# Side-chain swaps in a nanobody against a bacterial capsid protein

Our target is a capsid protein from bacteria, or possibly one domain of it: MARGDMKVKNISVGLEKEVLNRKECEATAMTVDFTSVVKTADNGEKIVPAGTPVDKDGRPVSATPWTGAIGLLRHDVYESRPQAAVLKKAYIHTKRAQENSGLTYDAALVAALVNAGCRIVFEEAATPIVGTIPAAQS

Our starting binder is a nanobody: EVQLVESGGGLVQPGGSLTLSCAASGFTFSRSFMAWYRQAPGKKRELVAYIYSDGGTDYMKSVKGRFTISRDNAKNSVYLQMNSLRAEDTAVYYCAAVADGKLLLYWGQGTLVTVSS

A model of the two together, with the target as the first chain:
Amino acid sequence: MARGDMKVKNISVGLEKEVLNRKECEATAMTVDFTSVVKTADNGEKIVPAGTPVDKDGRPVSATPWTGAIGLLRHDVYESRPQAAVLKKAYIHTKRAQENSGLTYDAALVAALVNAGCRIVFEEAATPIVGTIPAAQS
Amino acid sequence: EVQLVESGGGLVQPGGSLTLSCAASGFTFSRSFMAWYRQAPGKKRELVAYIYSDGGTDYMKSVKGRFTISRDNAKNSVYLQMNSLRAEDTAVYYCAAVADGKLLLYWGQGTLVTVSS
């Protein structure tokens, strides 16, 4: 930890990028298909952000009705390293995942993920990541 | 205390019709997303149809044109009109809901539809 930052701020920086609200998750591996991806990171490389739904072929699914969505990306995925963890079971911090992906989740996404056999729970309240106790930190 | 109670299942011949109903309580129905799923014996549960609070709908490919989802906000009810029924439509049909402001699916107990000669 850098000594110039507050200890809470360092935890918050890591937490702000984190799409999980709880540590428990299950994911499957797949390769993201960048054929239709236009979004780029600061270095100019194509990126699909964490929290983006993907289909069975690794294509990003980025708007309602979310047809074919089978899970959510655990991490940002770059074209140069397109292997990804796709969350099938997880507790999602809804606000952080929407902010990171740039997407607005809706009821049709819930229905699509359930149809795919996912057990994904979208949580509204911020819950600290493992290693902090909510009562001790609040 | 969300409750979803399905009714209207039964035995019907191929080519026949059946209307399923789901009575809802415990949430603001008029602002909810409603769906029907089904599960055949030994198979995964699958999404059949859904309807947004504003009336927008969609259907799985195999039922499009044969099934119609509708809602009656005054009766807090969602319906599935099933026409031209086939043997492969045999399943337990489940009503499901996502309440406004939540991203959580609530389930009914299911109603059995059997399509058999």
């Amino acid at each position: 930890m850098a000594r110039g930052d507050m200890k809470v701020k360092n935890i918050s920086v890591g937490l702000e990028k984190e799409v999980l609200n709880r540590k428990e998750c299950e994911a499957t591996a797949m390769t993201v298909d960048f054929t239709s991806v236009v979004k780029t990171a600061d270095n100019g490389e194509k990126i699909v952000p964490a929290g983006t739904p993907v289909d069975k072929d690794g294509r990003p699914v980025s708007a309602t009705p979310w047809t074919g969505a089978i899970g959510l990306l655990r991490h940002d995925v770059y074209e140069s390293r397109p292997q990804a963890a796709v969350l099938k079971k997880a507790y999602i911090h809804t606000k952080r995942a929407q902010e990171n992906s740039g997407l607005t989740y809706d009821a049709a996404l819930v229905a699509a993920l359930v149809n795919a056999g996912c057990r994904i729970v979208f949580e509204e309240a911020a819950t600290p990541i493992v290693g902090t106790i909510p009562a001790a930190q609040s | 205390e969300v409750q979803l109670v399905e009714s209207g299942g039964g035995l019907v011949q191929p080519g026949g019709s059946l209307t399923l109903s789901c009575a809802a309580s415990g949430f603001t129905f008029s602002r909810s997303f409603m769906a029907w799923y089904r599960q055949a014996p030994g198979k995964k549960r699958e999404l059949v149809a859904y309807i947004y609070s504003d009336g927008g709908t969609d259907y799985m490919k195999s039922v499009k044109g044969r099934f119609t989802i509708s809602r009656d906000n005054a009766k807090n009810s969602v319906y599935l009109q099933m026409n031209s029924l086939r043997a492969e439509d045999t399943a337990v049909y489940y009503c499901a809901a996502v309440a406004d402001g939540k991203l959580l699916l609530y389930w009914g107990q299911g109603t059995l539809v059997t399509v058999s000669s």

The site centres on a helical stretch of the target, where Ala107, Ala108, Val110, Ala111 and Val114 form a low, nonpolar surface ending at Asn115. Around it lie Phe122 on a strand and Thr64, Pro65, Thr67, Tyr105 and Asp106 in loops. The nanobody meets this site with Phe33 in CDR1, Tyr52 in CDR2, Val98, Leu103 and Leu105 in CDR3, and framework residues Tyr37, Leu47 and Trp107.

Numbering runs sequentially along each chain and follows no antibody scheme. Every structure here is a prediction, and every outcome is inferred from those structures without any measurement. Each design is built on the running best and compared with it, beginning with the starting nanobody.

1. We begin with V98W in CDR3, and computed binding goes down sharply. The binder's Val98 rests against Ala107 and Val110 on the target helix, whereas the tryptophan variant has no reliable placement on the target. The large indole probably needs more room than this spot offers.

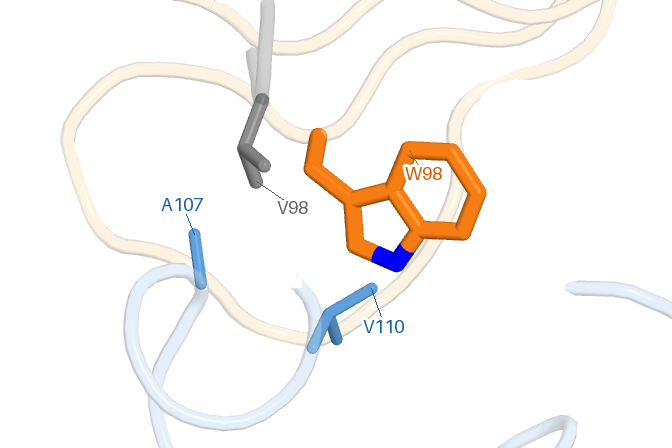
The V98W swap beside target Ala107 and Val110, with the old side chain in gray, the new one in orange and target residues in blue. Throughout, dashed lines are the polar contacts of just the one model drawn; a bond that most other predictions lack is treated as absent in the text.

2. Pairing V98W with L103T, also in CDR3, scores far below the start. The binder's Leu103 normally nestles among target Tyr105, Asp106, Val110 and Phe122, but now no dependable complex forms in the model. A short, polar threonine might fill that space poorly, though V98W alone already causes a large drop.

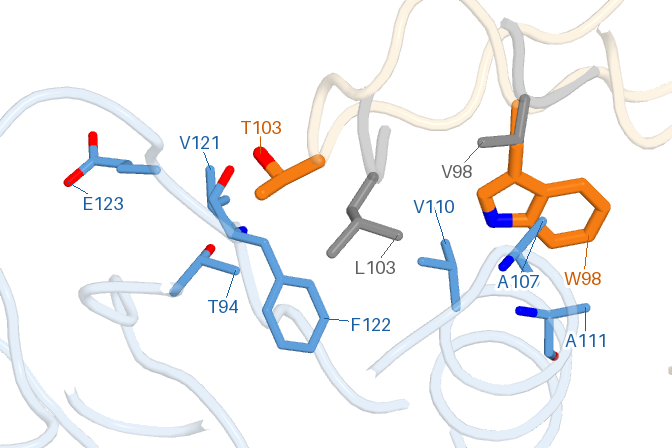
V98W and L103T, overlaid on the earlier pose, near target Ala107, Val110 and Phe122.

3. With D58Y in CDR2, predicted affinity is much higher. The old aspartate just grazes target Pro65, and the new tyrosine just grazes target Thr67, so the contacts do not explain a gain this large. Removing a charge from the edge of a mostly nonpolar interface may contribute. We carry D58Y forward in the new running best.

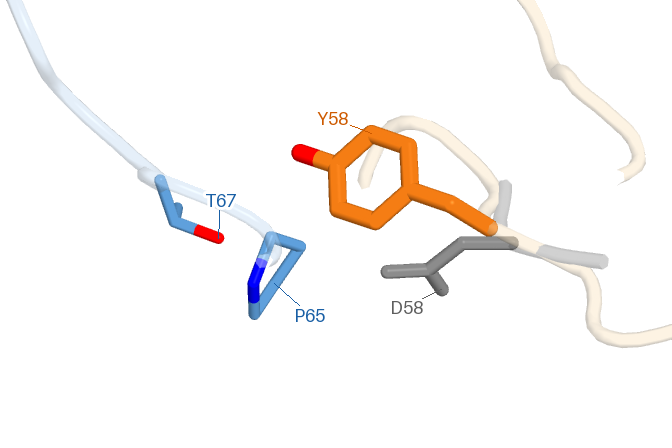
D58Y beside target Pro65 and Thr67.

4. The CDR3 swap L103Y is predicted to weaken binding greatly. Leucine lies against target Tyr105, Asp106, Val110 and Phe122, and with tyrosine the nanobody's position becomes uncertain. Aromatic neighbours might seem to invite another ring, but tyrosine is longer, flatter and tipped with a hydroxyl, and it may not fit where leucine does.

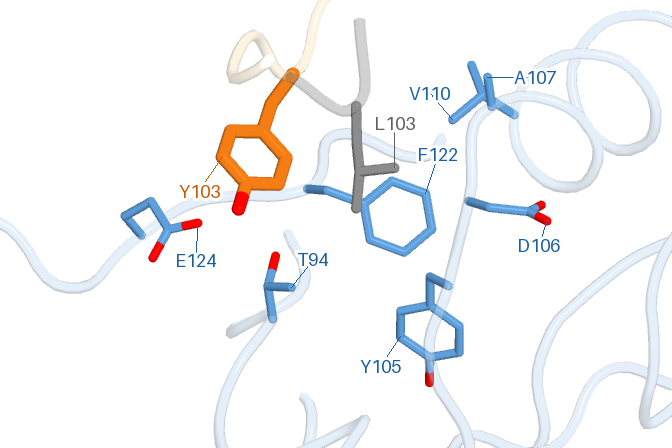
L103Y, overlaid on the earlier pose, among target Tyr105, Asp106, Val110 and Phe122.

5. Next, Y52M in CDR2 joins L103Y, and the design scores far below the running best. The binder's Tyr52 ordinarily hydrogen-bonds to target Thr64 and leans on Ala108, and methionine has no hydroxyl to offer. No trustworthy pose emerges, but that is also true of L103Y alone, so we cannot judge the methionine separately.

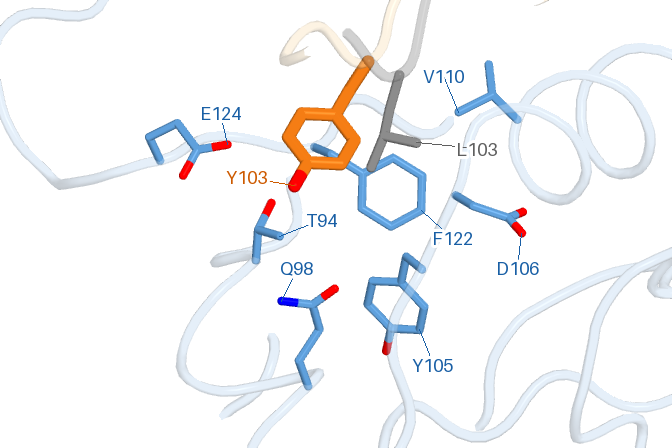
L103Y with target Tyr105, Asp106, Val110 and Phe122.

6. Computed binding falls steeply with F33D in CDR1 and Y50G in CDR2. In the running best, Phe33 covers target Ala107, Ala108 and Ala111, while the binder's Tyr50 also touches Ala108. With both rings gone, the model cannot settle on a complex. Lost nonpolar contact is a likely cause, though we cannot divide the cost between the swaps.

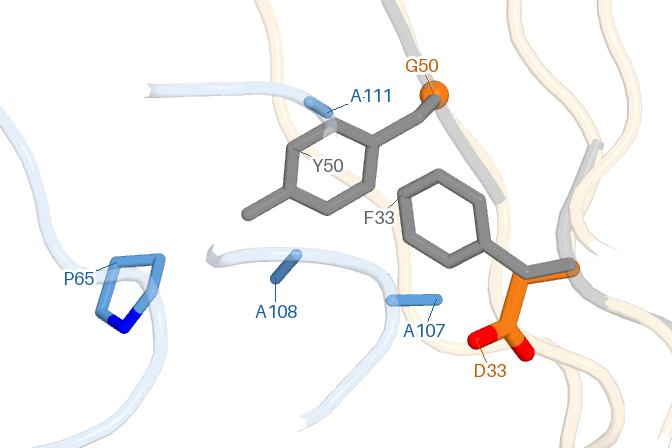
F33D and Y50G, overlaid on the earlier pose, with target Pro65, Ala107, Ala108 and Ala111.

7. On its own, Y50R is predicted to be very harmful. The tyrosine sits against target Ala108, and the arginine variant has no clear binding mode. An alanine methyl group offers nothing to offset a partly buried positive charge, which may be the difficulty.

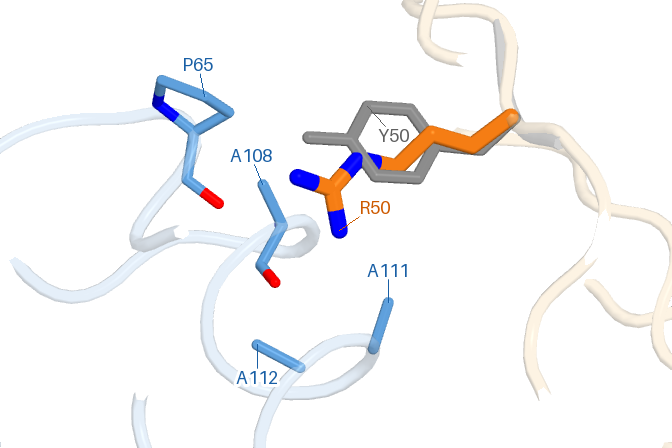
Y50R, overlaid on the earlier pose, near target Pro65, Ala108 and Ala111.

8. Back in CDR1, F33M gives a much lower predicted affinity. Phenylalanine spans target Ala107, Ala108 and Ala111, while methionine leaves the docking in doubt. Both side chains are hydrophobic, so shape appears to matter too: a flexible, unbranched chain may cover this shallow patch less well.

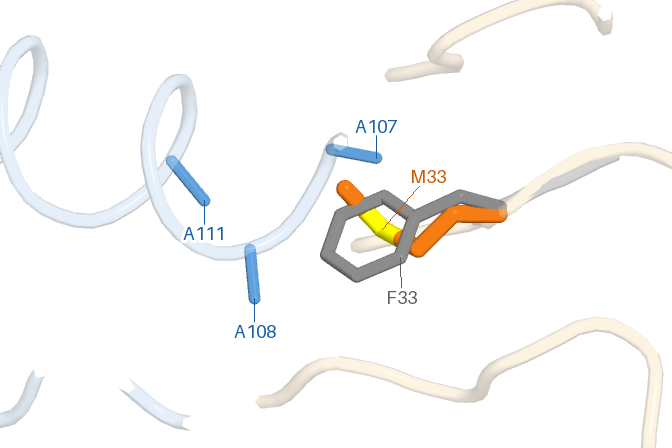
F33M, overlaid on the earlier pose, facing target Ala107, Ala108 and Ala111.

9. The CDR3 swap V98E sends computed binding far down. In the running best, Val98 contacts target Ala107, and with glutamate there is no convincing arrangement of the two proteins. Taking a carboxylate out of water is costly, and this nonpolar part of the helix probably cannot repay that cost.

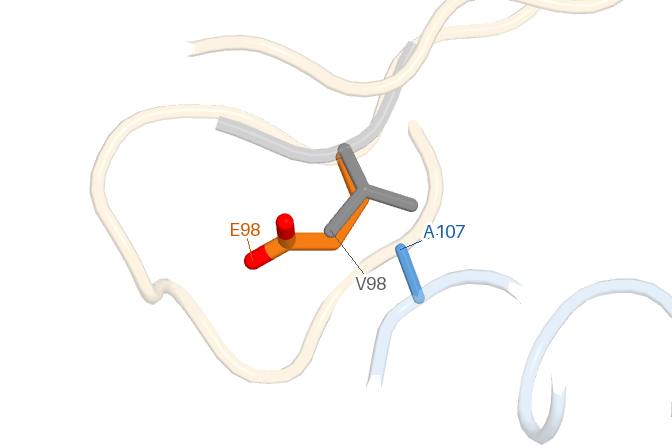
V98E, overlaid on the earlier pose, next to target Ala107.

10. A design with V98I and L104T, both in CDR3, scores below the running best. Isoleucine keeps valine's contact with target Ala107 and also reaches Val110, while binder position 104 makes no lasting contact before or after. The contacts do not account for the decline, and either swap could be responsible. Notice that touching more of the target does not guarantee a better prediction.

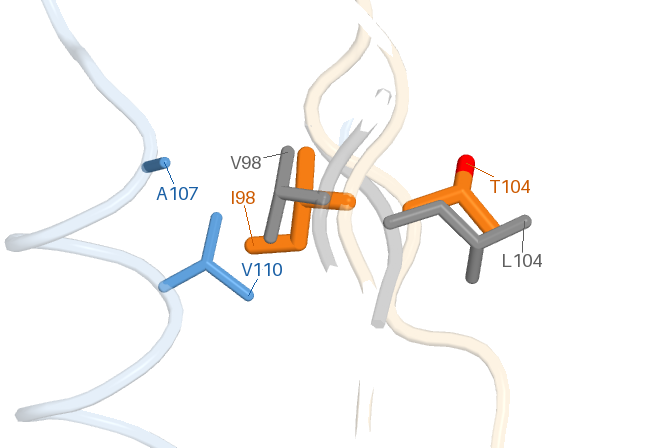
V98I and L104T with target Ala107 and Val110.

11. Combining V98I with another CDR3 swap, G101Y, is predicted to weaken binding severely. Beforehand, Val98 touches target Ala107 and the binder's Gly101 has no stable contact; afterwards, the pose is unresolved. Since the previous design docks with Ile98, suspicion falls on losing glycine, which can adopt backbone angles that other residues resist. We do not, however, see G101Y alone.

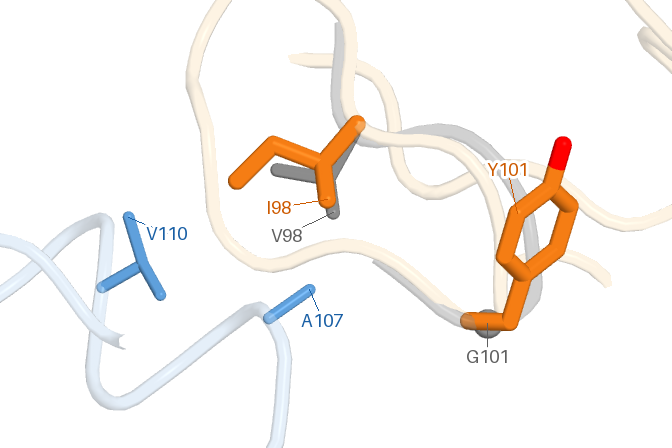
V98I and G101Y, overlaid on the earlier pose, near target Ala107 and Val110.

12. With Y50F in CDR2 and L104E in CDR3, computed binding goes up. Phenylalanine keeps the ring against target Ala108 while shedding the hydroxyl, and glutamate brushes target Val110 where leucine had no regular contact. A less polar ring may suit the alanine surface, or a charge may suit a largely exposed loop position. We cannot tell which matters, and both swaps enter the running best.

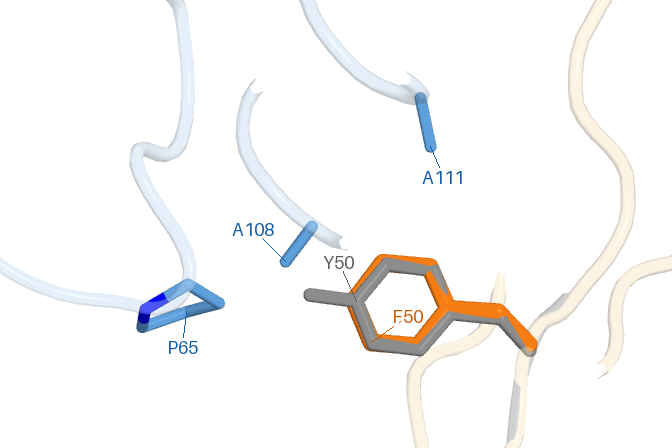
Y50F beside target Pro65, Ala108 and Ala111.

13. Predicted affinity is far lower with F33R in CDR1. The ring that lies across target Ala107, Ala108 and Ala111 gives way to a long, charged side chain, and the nanobody can no longer be placed with confidence. Those alanine side chains cannot hydrogen-bond to arginine, so a chemical mismatch seems likely.

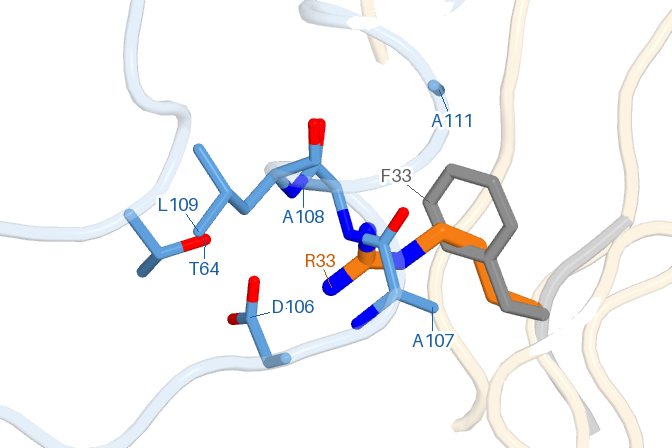
F33R, overlaid on the earlier pose, near target Asp106, Ala107, Ala108 and Ala111.

14. Together, R31K in CDR1 and L105M in CDR3 are predicted to strengthen binding. Neither residue at binder position 31 engages the target consistently. Methionine keeps leucine's contacts with target Val110 and Val114 and adds Ala111, while the binder's Tyr37 gains contact with target Asn115. Closer packing along the helix is a plausible reason, although neither swap is tested alone. Both are carried forward.

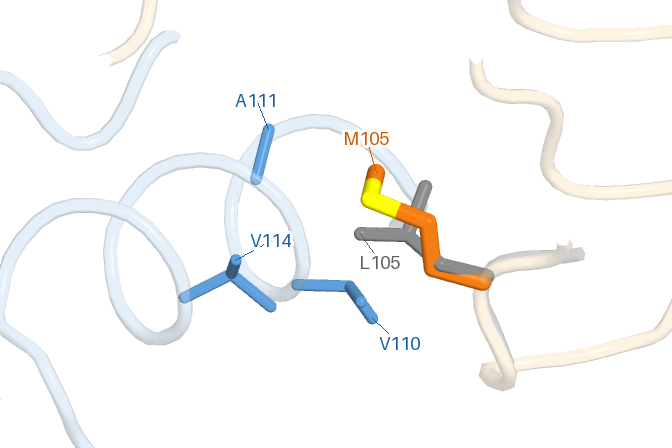
L105M against target Val110, Ala111 and Val114.

15. Two CDR2 swaps, Y52D and Y58D, make a design that scores far below the running best. Position 52 loses its hydrogen bond to target Thr64 and its contact with Ala108, and position 58 loses the packing it has by now against target Pro65. The nanobody also shifts, parting its Tyr37, Phe50 and Met105 from target Asn115, Ala108 and Val114, respectively. The aspartates seem too short and polar to replace the rings, and one of them undoes the favorable D58Y swap.

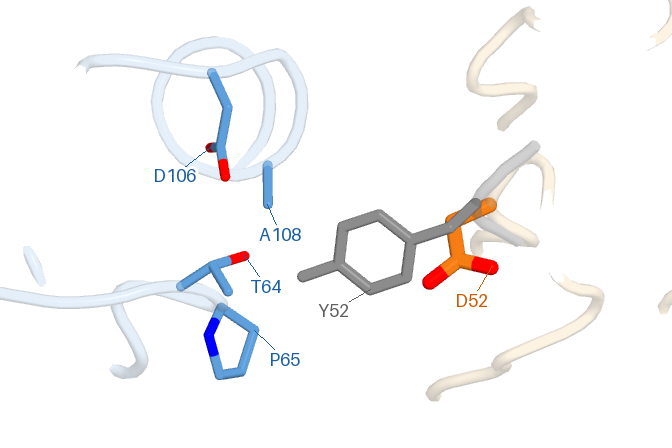
Y52D with target Thr64, Pro65, Asp106 and Ala108.

16. The combination of F33L in CDR1 and Y52D in CDR2 is predicted to be harmful. Leucine holds on to target Ala107 and Ala108 but misses Ala111, and aspartate again gives up target Thr64 and Ala108. The binder's Val98 picks up target Val110, apparently without making up the difference. The milder drop than in design 15 is consistent with a benefit from keeping Tyr58, though the designs also differ at position 33.

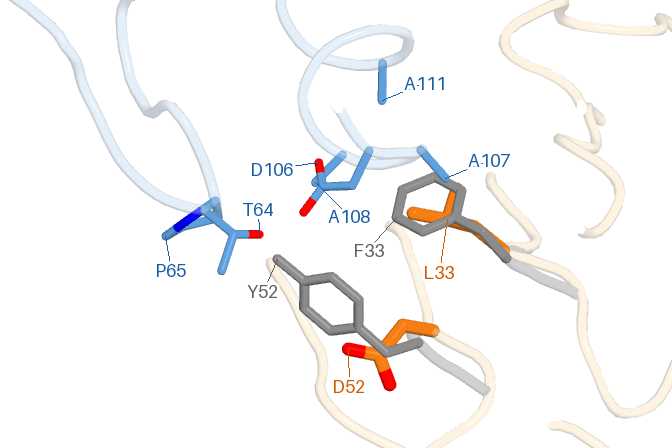
F33L and Y52D near target Thr64, Ala107, Ala108 and Ala111.

The best overall is design 14, which carries R31K, Y50F, D58Y, L104E and L105M. It scores far above the start, and its interface is predicted with confidence.

Here is its sequence: EVQLVESGGGLVQPGGSLTLSCAASGFTFSKSFMAWYRQAPGKKRELVAFIYSDGGTYYMKSVKGRFTISRDNAKNSVYLQMNSLRAEDTAVYYCAAVADGKLEMYWGQGTLVTVSS

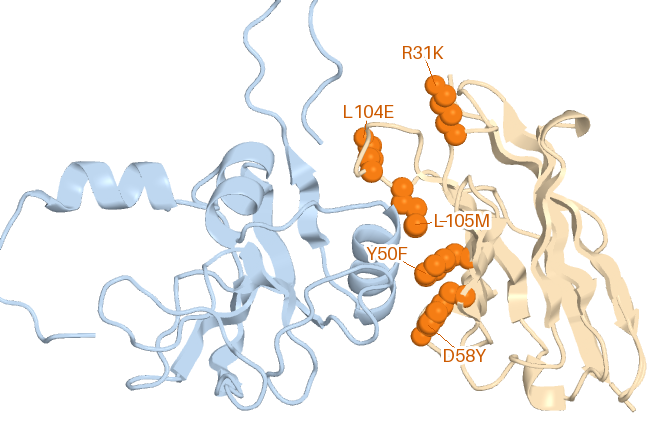
The whole final complex, with the target in pale blue, the binder in pale orange and side chains that differ from the start as orange spheres.

So what does this target want from a binder? The predictions favor a well-fitted, uncharged cover for its helix. The binder's Phe33 and Phe50 lay rings over the target's alanines, compact Val98 meets target Ala107, and Leu103 fits among target Tyr105, Asp106, Val110 and Phe122. Further along, the binder's hydrophobic Met105 and Trp107 cover target Val114.

Around that core, the favored design has Tyr58 against target Pro65 and Tyr52 hydrogen-bonded to target Thr64. In the framework, Tyr37 bonds to the backbone of target Ala111, and the backbone of Leu47 bonds to target Asn115, though no swap tests the framework. The charged newcomers, Lys31 and Glu104, sit where they have little or no contact with the target.

The predictions argue against arginine at binder positions 33 and 50, glutamate at 98, and aspartate at 58 and probably 52. They also disfavor tryptophan at 98, tyrosine at 103 and methionine at 33, which suggests that a side chain here has to match the surface in size and shape as well as in polarity.